Mutating a minibinder against the acetylase RimI

The starting design is an 84-residue helical minibinder that sits against the ribosomal protein S18 acetylase RimI from Bacillales. Every structure and every effect on binding described here is computed, not measured.

Target sequence: MEIKIATLDAIPQIEVLYQELFLEMSILQPKYIRPTKQDVNFIRFTIIEDDSDILIAEKDQEIVGFLLLKEMTTPRYTCMVEYKYAFIIDVIVGKRYQSKGIGTALLLEAKKWADTRKLDYLELNVLSGNKGAIALYEKLGFQDMNHTMRFEL

Starting binder sequence: KKKGKIPESEDTKAAVAEFERLKDEAESIMNNDGTEAQYEDILSRIQSLINKAAALKAGKAQMLTIKIIIHYNWLKLFYDAKFN

The binder's third helix supplies most of the interface, running from target Phe42 and Phe45, across strands bearing Lys70, Met72, Phe87 and Ile89, to the target loop spanning Pro75 to Met80. The binder's first helix meets that same loop, while its N-terminal tail lies near target Ile48 and Asp50. All mutations are in the binder, and the starting design is the first running best.

What does Lys60Leu/Lys67Gly do? It is predicted to diminish binding sharply. In the third helix, binder Lys60 rests on target Phe45 and forms a salt bridge with Glu49, while binder Lys67 lies against target Lys70 and Met72. Leucine cannot keep the bridge and glycine tends to loosen helices, so either could contribute, but the mutant has no reliable placement to inspect.

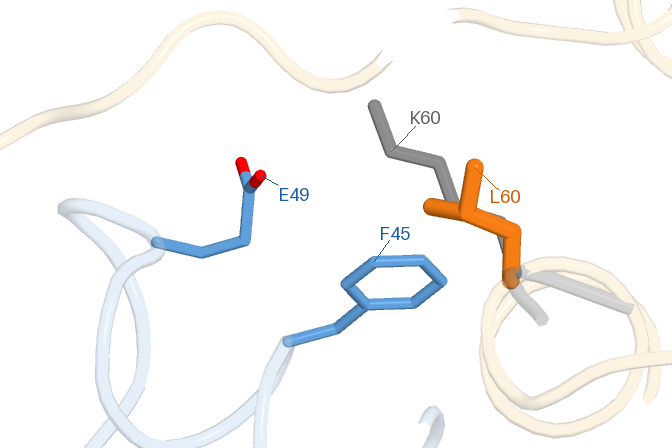
Lys60Leu is shown with the old side chain in gray, the new one in orange, and target Phe45 and Glu49 in blue. Here and below, any dashes link polar atoms that lie close in one sampled model; the discussion ignores those that don't recur across predictions.

How does Ile6Arg/Glu27Trp fare? Predicted binding is greatly diminished. Ile6 in the binder's tail normally touches target Phe45 and Ile48, and Glu27 in its first helix meets target Arg76 and Tyr77. The mutant's position is uncertain, though a charge on a nonpolar patch and a bulky ring beside the loop are both plausible liabilities.

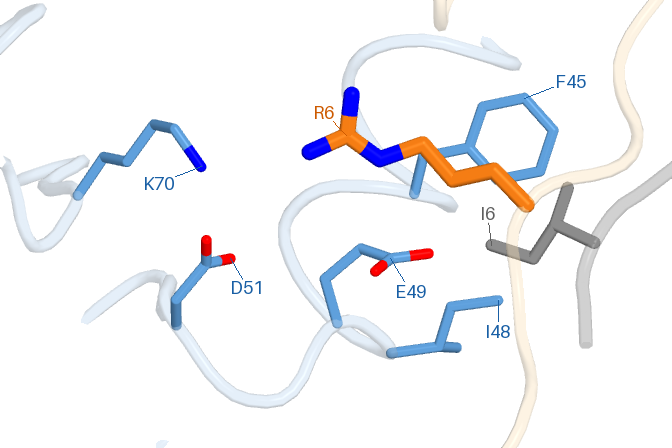
Ile6Arg is shown near target Phe45, Ile48 and Glu49.

What about Asn31Asp? Predicted binding is essentially unchanged, and the mutation is not kept. Binder Asn31, in the first helix, hydrogen-bonds to target Thr78, including its backbone, whereas aspartate only grazes that residue. The contacts do not explain why losing these bonds costs so little.

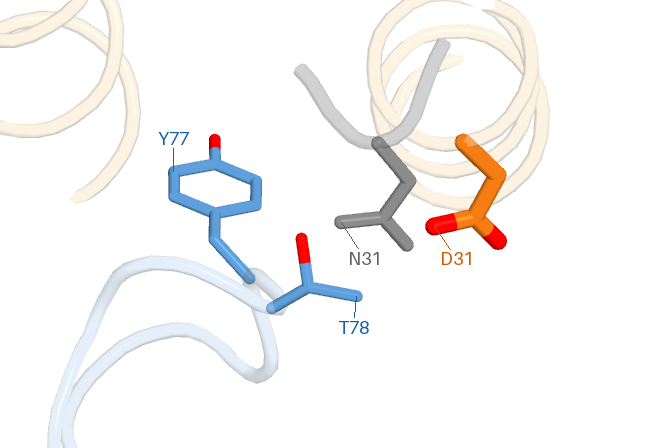
Asn31Asp appears beside target Tyr77 and Thr78.

What follows from Lys2Asp/Gln62Met? This pair is predicted to diminish binding severely, leaving no dependable model of the complex. Binder Lys2 only brushes target Ile48, but binder Gln62 lies on target Phe42 and hydrogen-bonds to Gln38. Losing that amide may matter, although the tail's charge reversal could too.

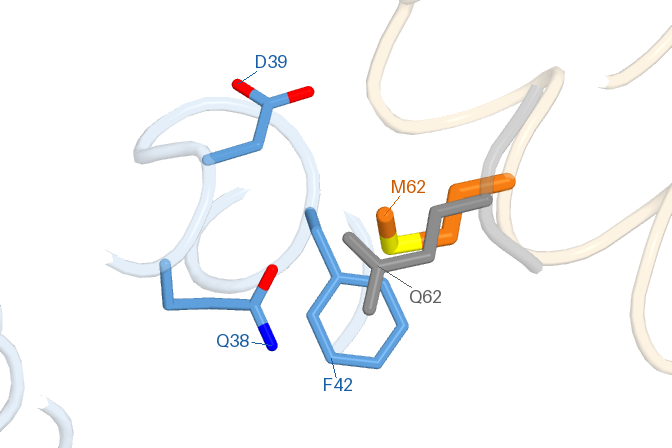
Gln62Met is drawn with target Gln38, Asp39 and Phe42.

How does the design respond to Glu27Asp/Phe78His? Its predicted binding diminishes steeply. Both original side chains face the target loop, the glutamate at Arg76 and Tyr77 and the phenylalanine at Cys79. A shorter acid and a more polar ring may cover it less well, but the new contacts cannot be established.

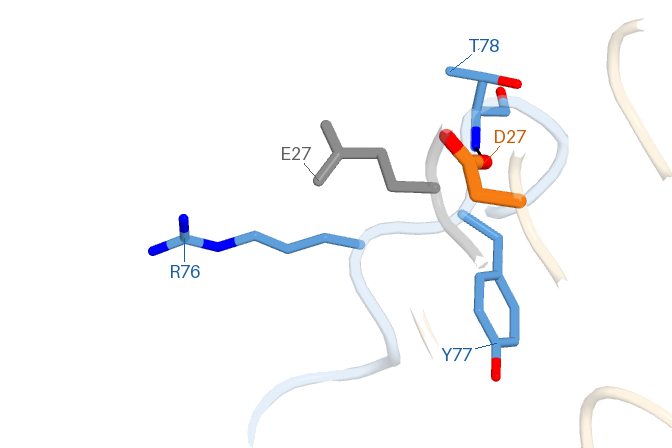
Glu27Asp is shown beside target Arg76, Tyr77 and Thr78.

What is the effect of His71Ser/Trp74Val? It is predicted to diminish binding greatly. Binder His71 and Trp74 both lean on target Pro75, and the tryptophan also reaches target Met80. The mutant cannot be placed with confidence; shrinking both side chains at once may leave too little surface against the loop.

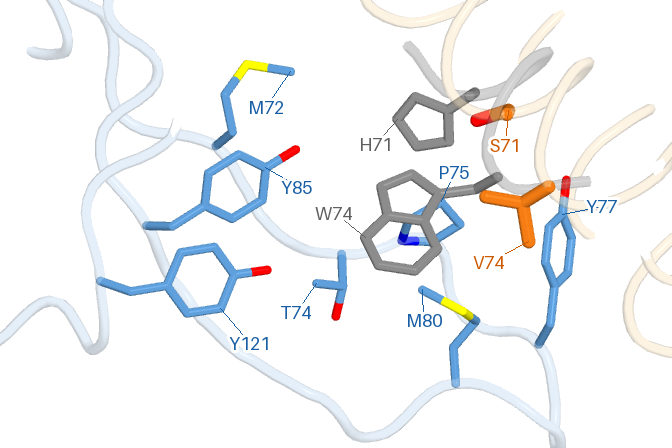
His71Ser/Trp74Val appears with target residues including Met72, Pro75 and Met80.

And Asn31Tyr/Gln62Val? Binding is predicted to diminish by a wide margin. The binder gives up amides that hydrogen-bond to target Thr78 and Gln38, and no trustworthy arrangement emerges. Since Asn31Asp sheds the Thr78 bonds harmlessly, tyrosine's bulk or the loss of binder Gln62 seems the likelier cause.

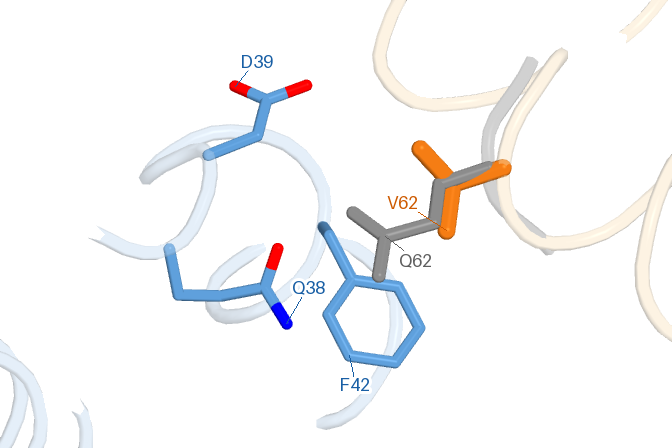
Gln62Val is shown near target Gln38, Asp39 and Phe42.

What does Glu27Ser do alone? It is predicted to diminish binding. The glutamate lies along target Arg76 and Tyr77, while the serine mutant's placement is unresolved. Serine is small, polar and a poor helix former, which may make it a weak support for the target's tyrosine ring.

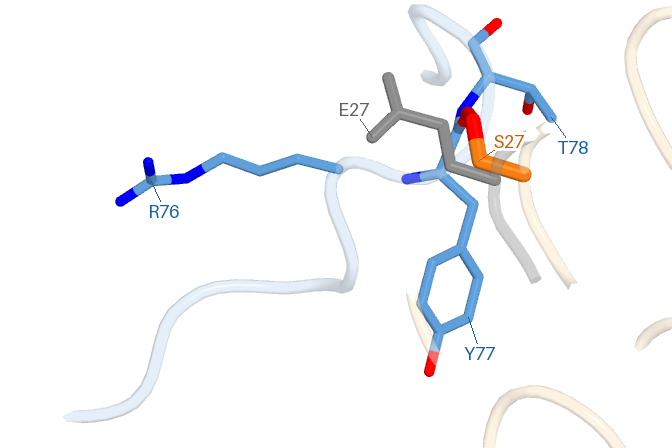
Glu27Ser is drawn with target Arg76, Tyr77 and Thr78.

How does Met30Val compare? It is predicted to boost binding greatly and becomes the running best. In the first helix, methionine touches target Tyr77 and Cys79, whereas valine keeps only Tyr77. Binder Lys3, His71 and Leu75 also ease away from target Asp50, Pro75 and Tyr77, respectively. These losses do not explain the gain, though a compact nonpolar side chain may let the target loop settle more comfortably.

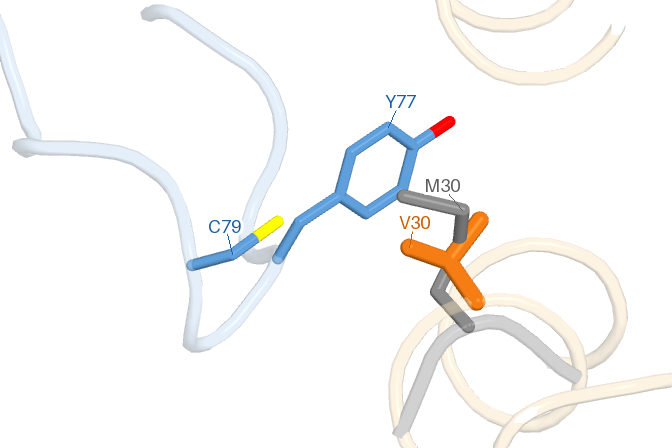
Met30Val appears beside target Tyr77 and Cys79.

What happens on adding Leu75Arg/Leu77Phe? Predicted binding is strongly diminished, and the binder has no well-defined position. Beforehand, binder Leu75 only skims target Tyr77 and binder Leu77 has no lasting target contact. Direct contacts therefore say little, and the mutations may instead disturb how the binder's helices fit together.

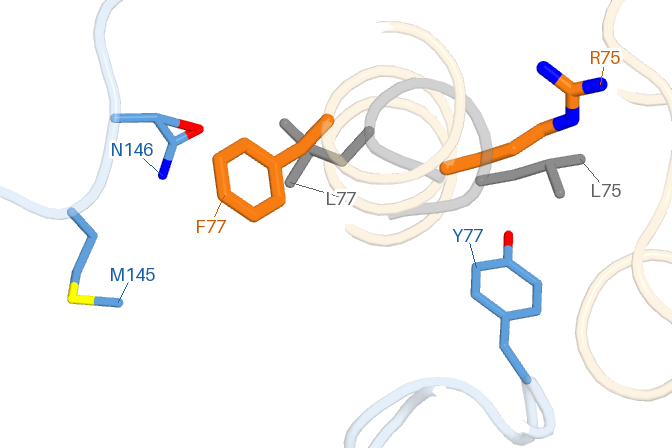
Leu75Arg/Leu77Phe is shown with target Tyr77, Met145 and Asn146.

Where does Ile6Val/Glu27Ala land? It leaves predicted binding about level and is not carried forward. Valine preserves the contact with target Phe45, and alanine stays on target Tyr77 while giving up a salt bridge to Arg76. Binder Lys1 also reaches target Asp50 and Asp53. The bridge appears dispensable in this setting.

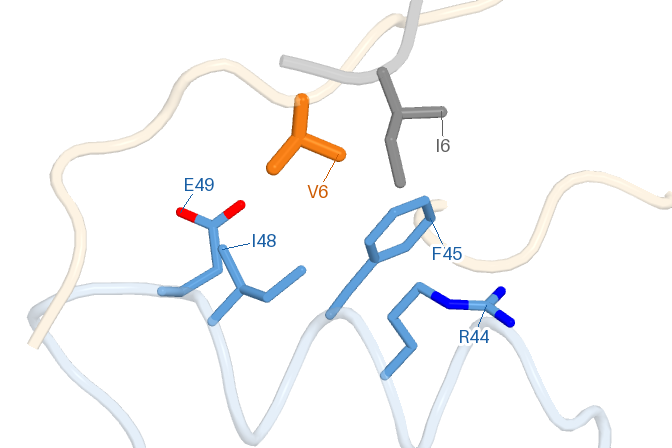
Ile6Val is drawn near target Arg44, Phe45 and Ile48.

What about Glu27Ala/Lys67Glu? This mutant is predicted to boost binding and takes over as the running best. Alanine again touches target Tyr77, and binder Met63 gains target Thr46. Binder Glu67 lies against target Lys70 and Met72 as the lysine does, but replaces a like charge with an opposite one. Relief of that repulsion is a reasonable explanation, although Lys67Glu is not tested alone.

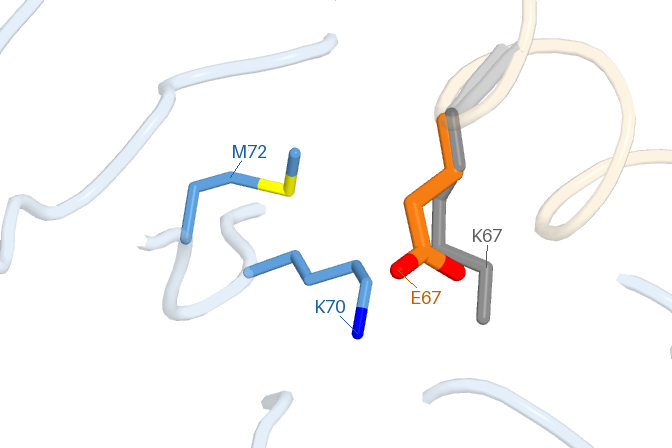
Lys67Glu appears with target Lys70 and Met72.

How does Met63Ile/Trp74His perform? It is predicted to diminish binding substantially. Binder Met63 spans target Phe42, Phe45, Thr46, Lys70 and Ile89, of which isoleucine retains only Phe42 and Lys70. Histidine keeps target Pro75 but misses Met80, and binder Glu67 loses its packing against target Lys70. Thinner packing along the third helix probably outweighs new hydrogen bonds from binder Lys1 to the target backbone.

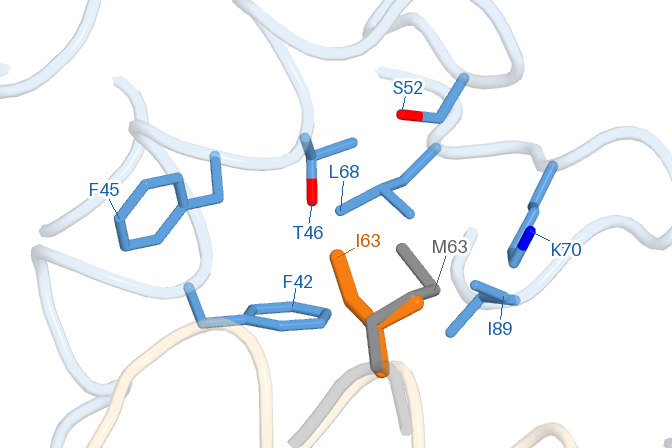
Met63Ile is shown among target Phe42, Phe45, Thr46, Lys70 and Ile89.

What comes of Arg45Lys? Predicted binding holds steady, so the running best stays. Neither side chain makes a persistent target contact from this site in the binder's second helix, which fits the indifference to swapping one positive residue for another.

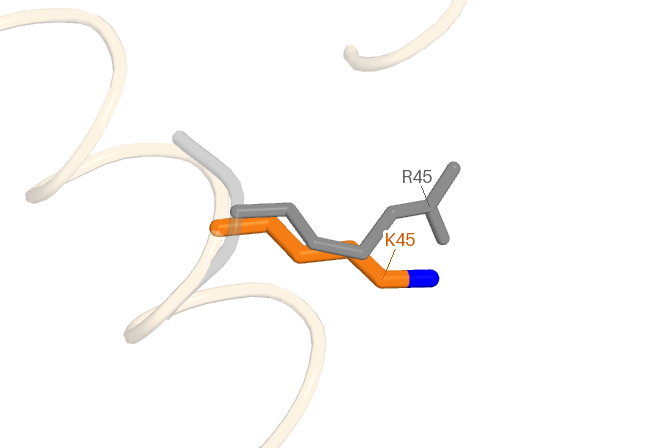
Arg45Lys is shown with no target residue near enough to draw.

What does Asn31Phe/Phe78Tyr bring? Predicted binding diminishes sharply. Binder Phe31 still touches target Thr78 but cannot form asparagine's hydrogen bonds. Binder Phe78 covers target Tyr77, Cys79 and Met80, whereas tyrosine meets only Cys79. The added bulk and hydroxyl may fit this loop poorly, though their effects cannot be separated.

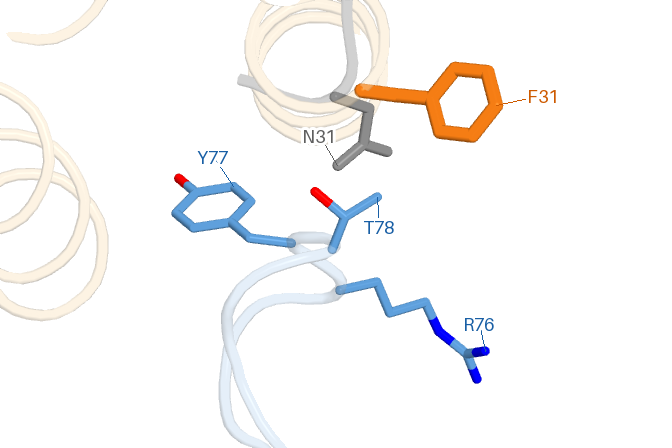
Asn31Phe is drawn beside target Arg76, Tyr77 and Thr78.

How does Lys3His/Ala26Phe turn out? The pair is predicted to diminish binding heavily. Histidine loses the tail lysine's faint contacts with target Ile48 and Asp50, while phenylalanine presses on target Tyr77, which alanine scarcely reaches. Crowding between the first helix and the target loop is one possible reason: more contact need not mean a better fit.

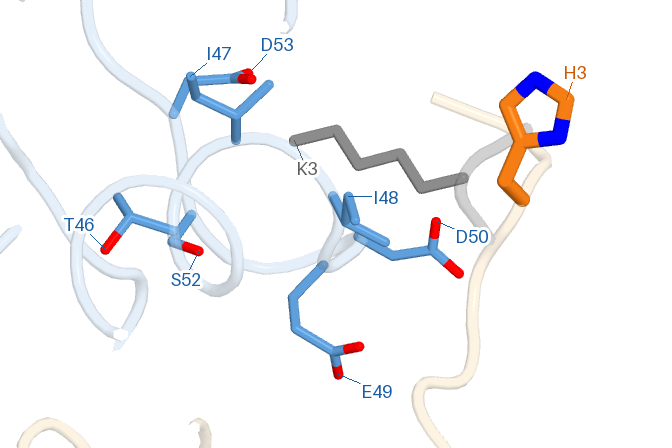
Lys3His appears near target Ile48, Glu49 and Asp50.

And Lys1Arg/Trp74Val? Predicted binding is much the same, and neither mutation is kept. Arginine drops both the lysine's salt bridge to target Asp53 and its unfavorable closeness to target Arg117. Valine maintains tryptophan's contacts with target Pro75 and Met80, suggesting that a smaller nonpolar residue can serve here, at least with binder His71 present.

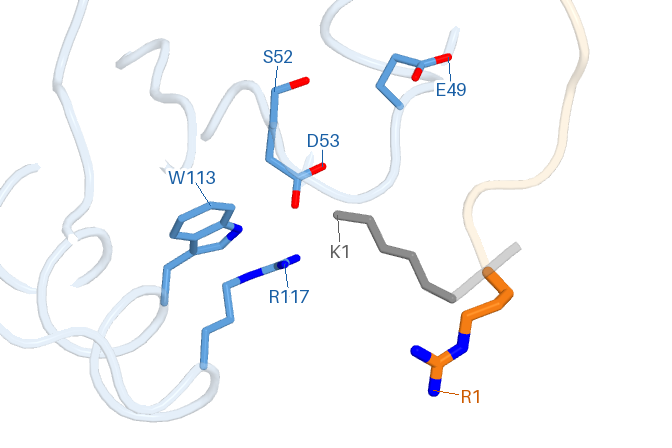
Lys1Arg is shown with target Glu49, Asp53 and Arg117.

What results from Ile70Lys/Trp74Tyr? There is no appreciable change in predicted binding, and the running best stands. The binder's new lysine keeps isoleucine's contacts with target Met72 and Phe87, adding Tyr85 and a salt bridge to Glu123. Tyrosine still covers target Pro75 and Met80. Losses elsewhere, including the hydrogen bond from binder Gln62 to target Gln38, may offset the gains.

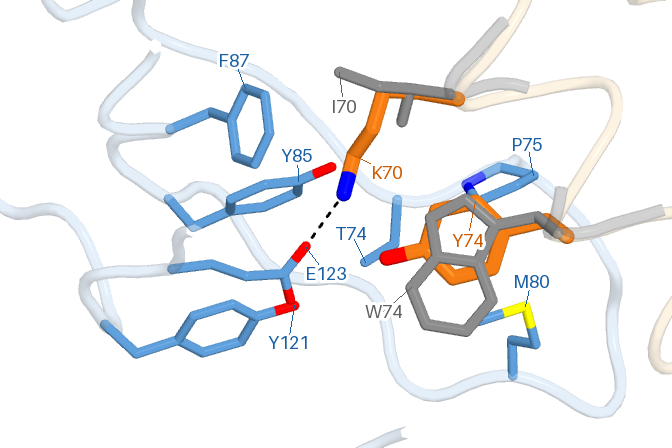
Ile70Lys/Trp74Tyr is drawn with target Pro75, Met80, Tyr85, Phe87 and Glu123.

How does Ala58Gly/Asp80Asn fare? It is predicted to boost binding and becomes the running best. In the loop before the third helix, glycine lightly touches target Asp39 and Asn41, where alanine has no steady contact. Binder residue 80 stays off the interface in either form. The contacts hardly account for the gain; a more flexible loop or the removal of a negative charge might.

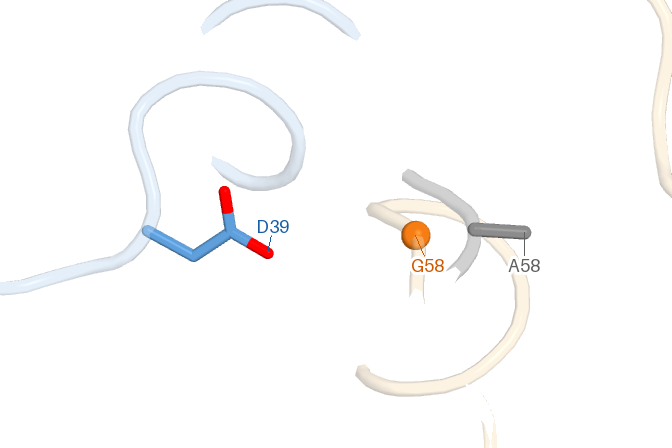
Ala58Gly appears beside target Asp39.

The best design overall carries Glu27Ala/Met30Val/Ala58Gly/Lys67Glu/Asp80Asn, which together are predicted to boost binding greatly over the start.

Final binder sequence: KKKGKIPESEDTKAAVAEFERLKDEAASIVNNDGTEAQYEDILSRIQSLINKAAALKGGKAQMLTIEIIIHYNWLKLFYNAKFN

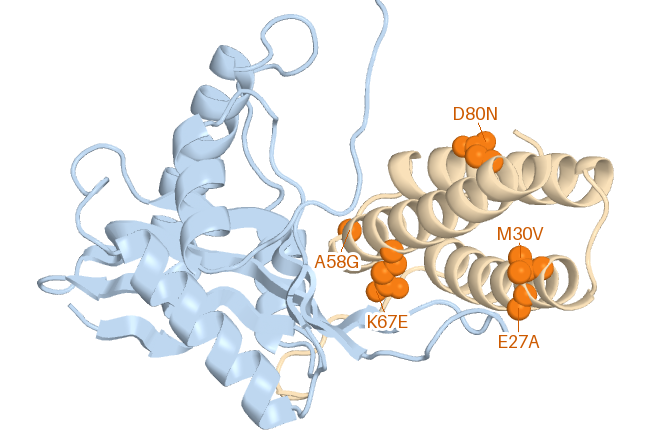
The whole final complex is shown with the target in pale blue, the binder in pale orange and side chains that differ from the start as orange spheres.

What, then, does this target want from a binder? The predictions favor a largely nonpolar face on the third helix. Binder Met63 and Ile66 cover target Phe42 and Ile89, binder Ile70 meets target Met72 and Phe87, and binder His71, Trp74 and Phe78 line the target loop from Pro75 to Met80. In paired mutants, position 74 tolerates valine or tyrosine, and position 70 tolerates lysine. Polar partners complete the final interface: binder Glu67 and Asp24 form salt bridges with target Lys70 and Arg76, and binder Gln62 and Asn31 hydrogen-bond to target Gln38 and Thr78.

Facing target Tyr77, the predictions favor compact nonpolar side chains, most clearly valine at binder position 30, with alanine accepted at 27. They disfavor serine at 27 and, on the less certain evidence of paired mutations, large rings at binder positions 26, 27 and 31. With the same caution, they argue against placing a positive charge beside target Lys70, replacing binder Gln62, Met63 or Phe78, or shrinking binder His71 and Trp74 together.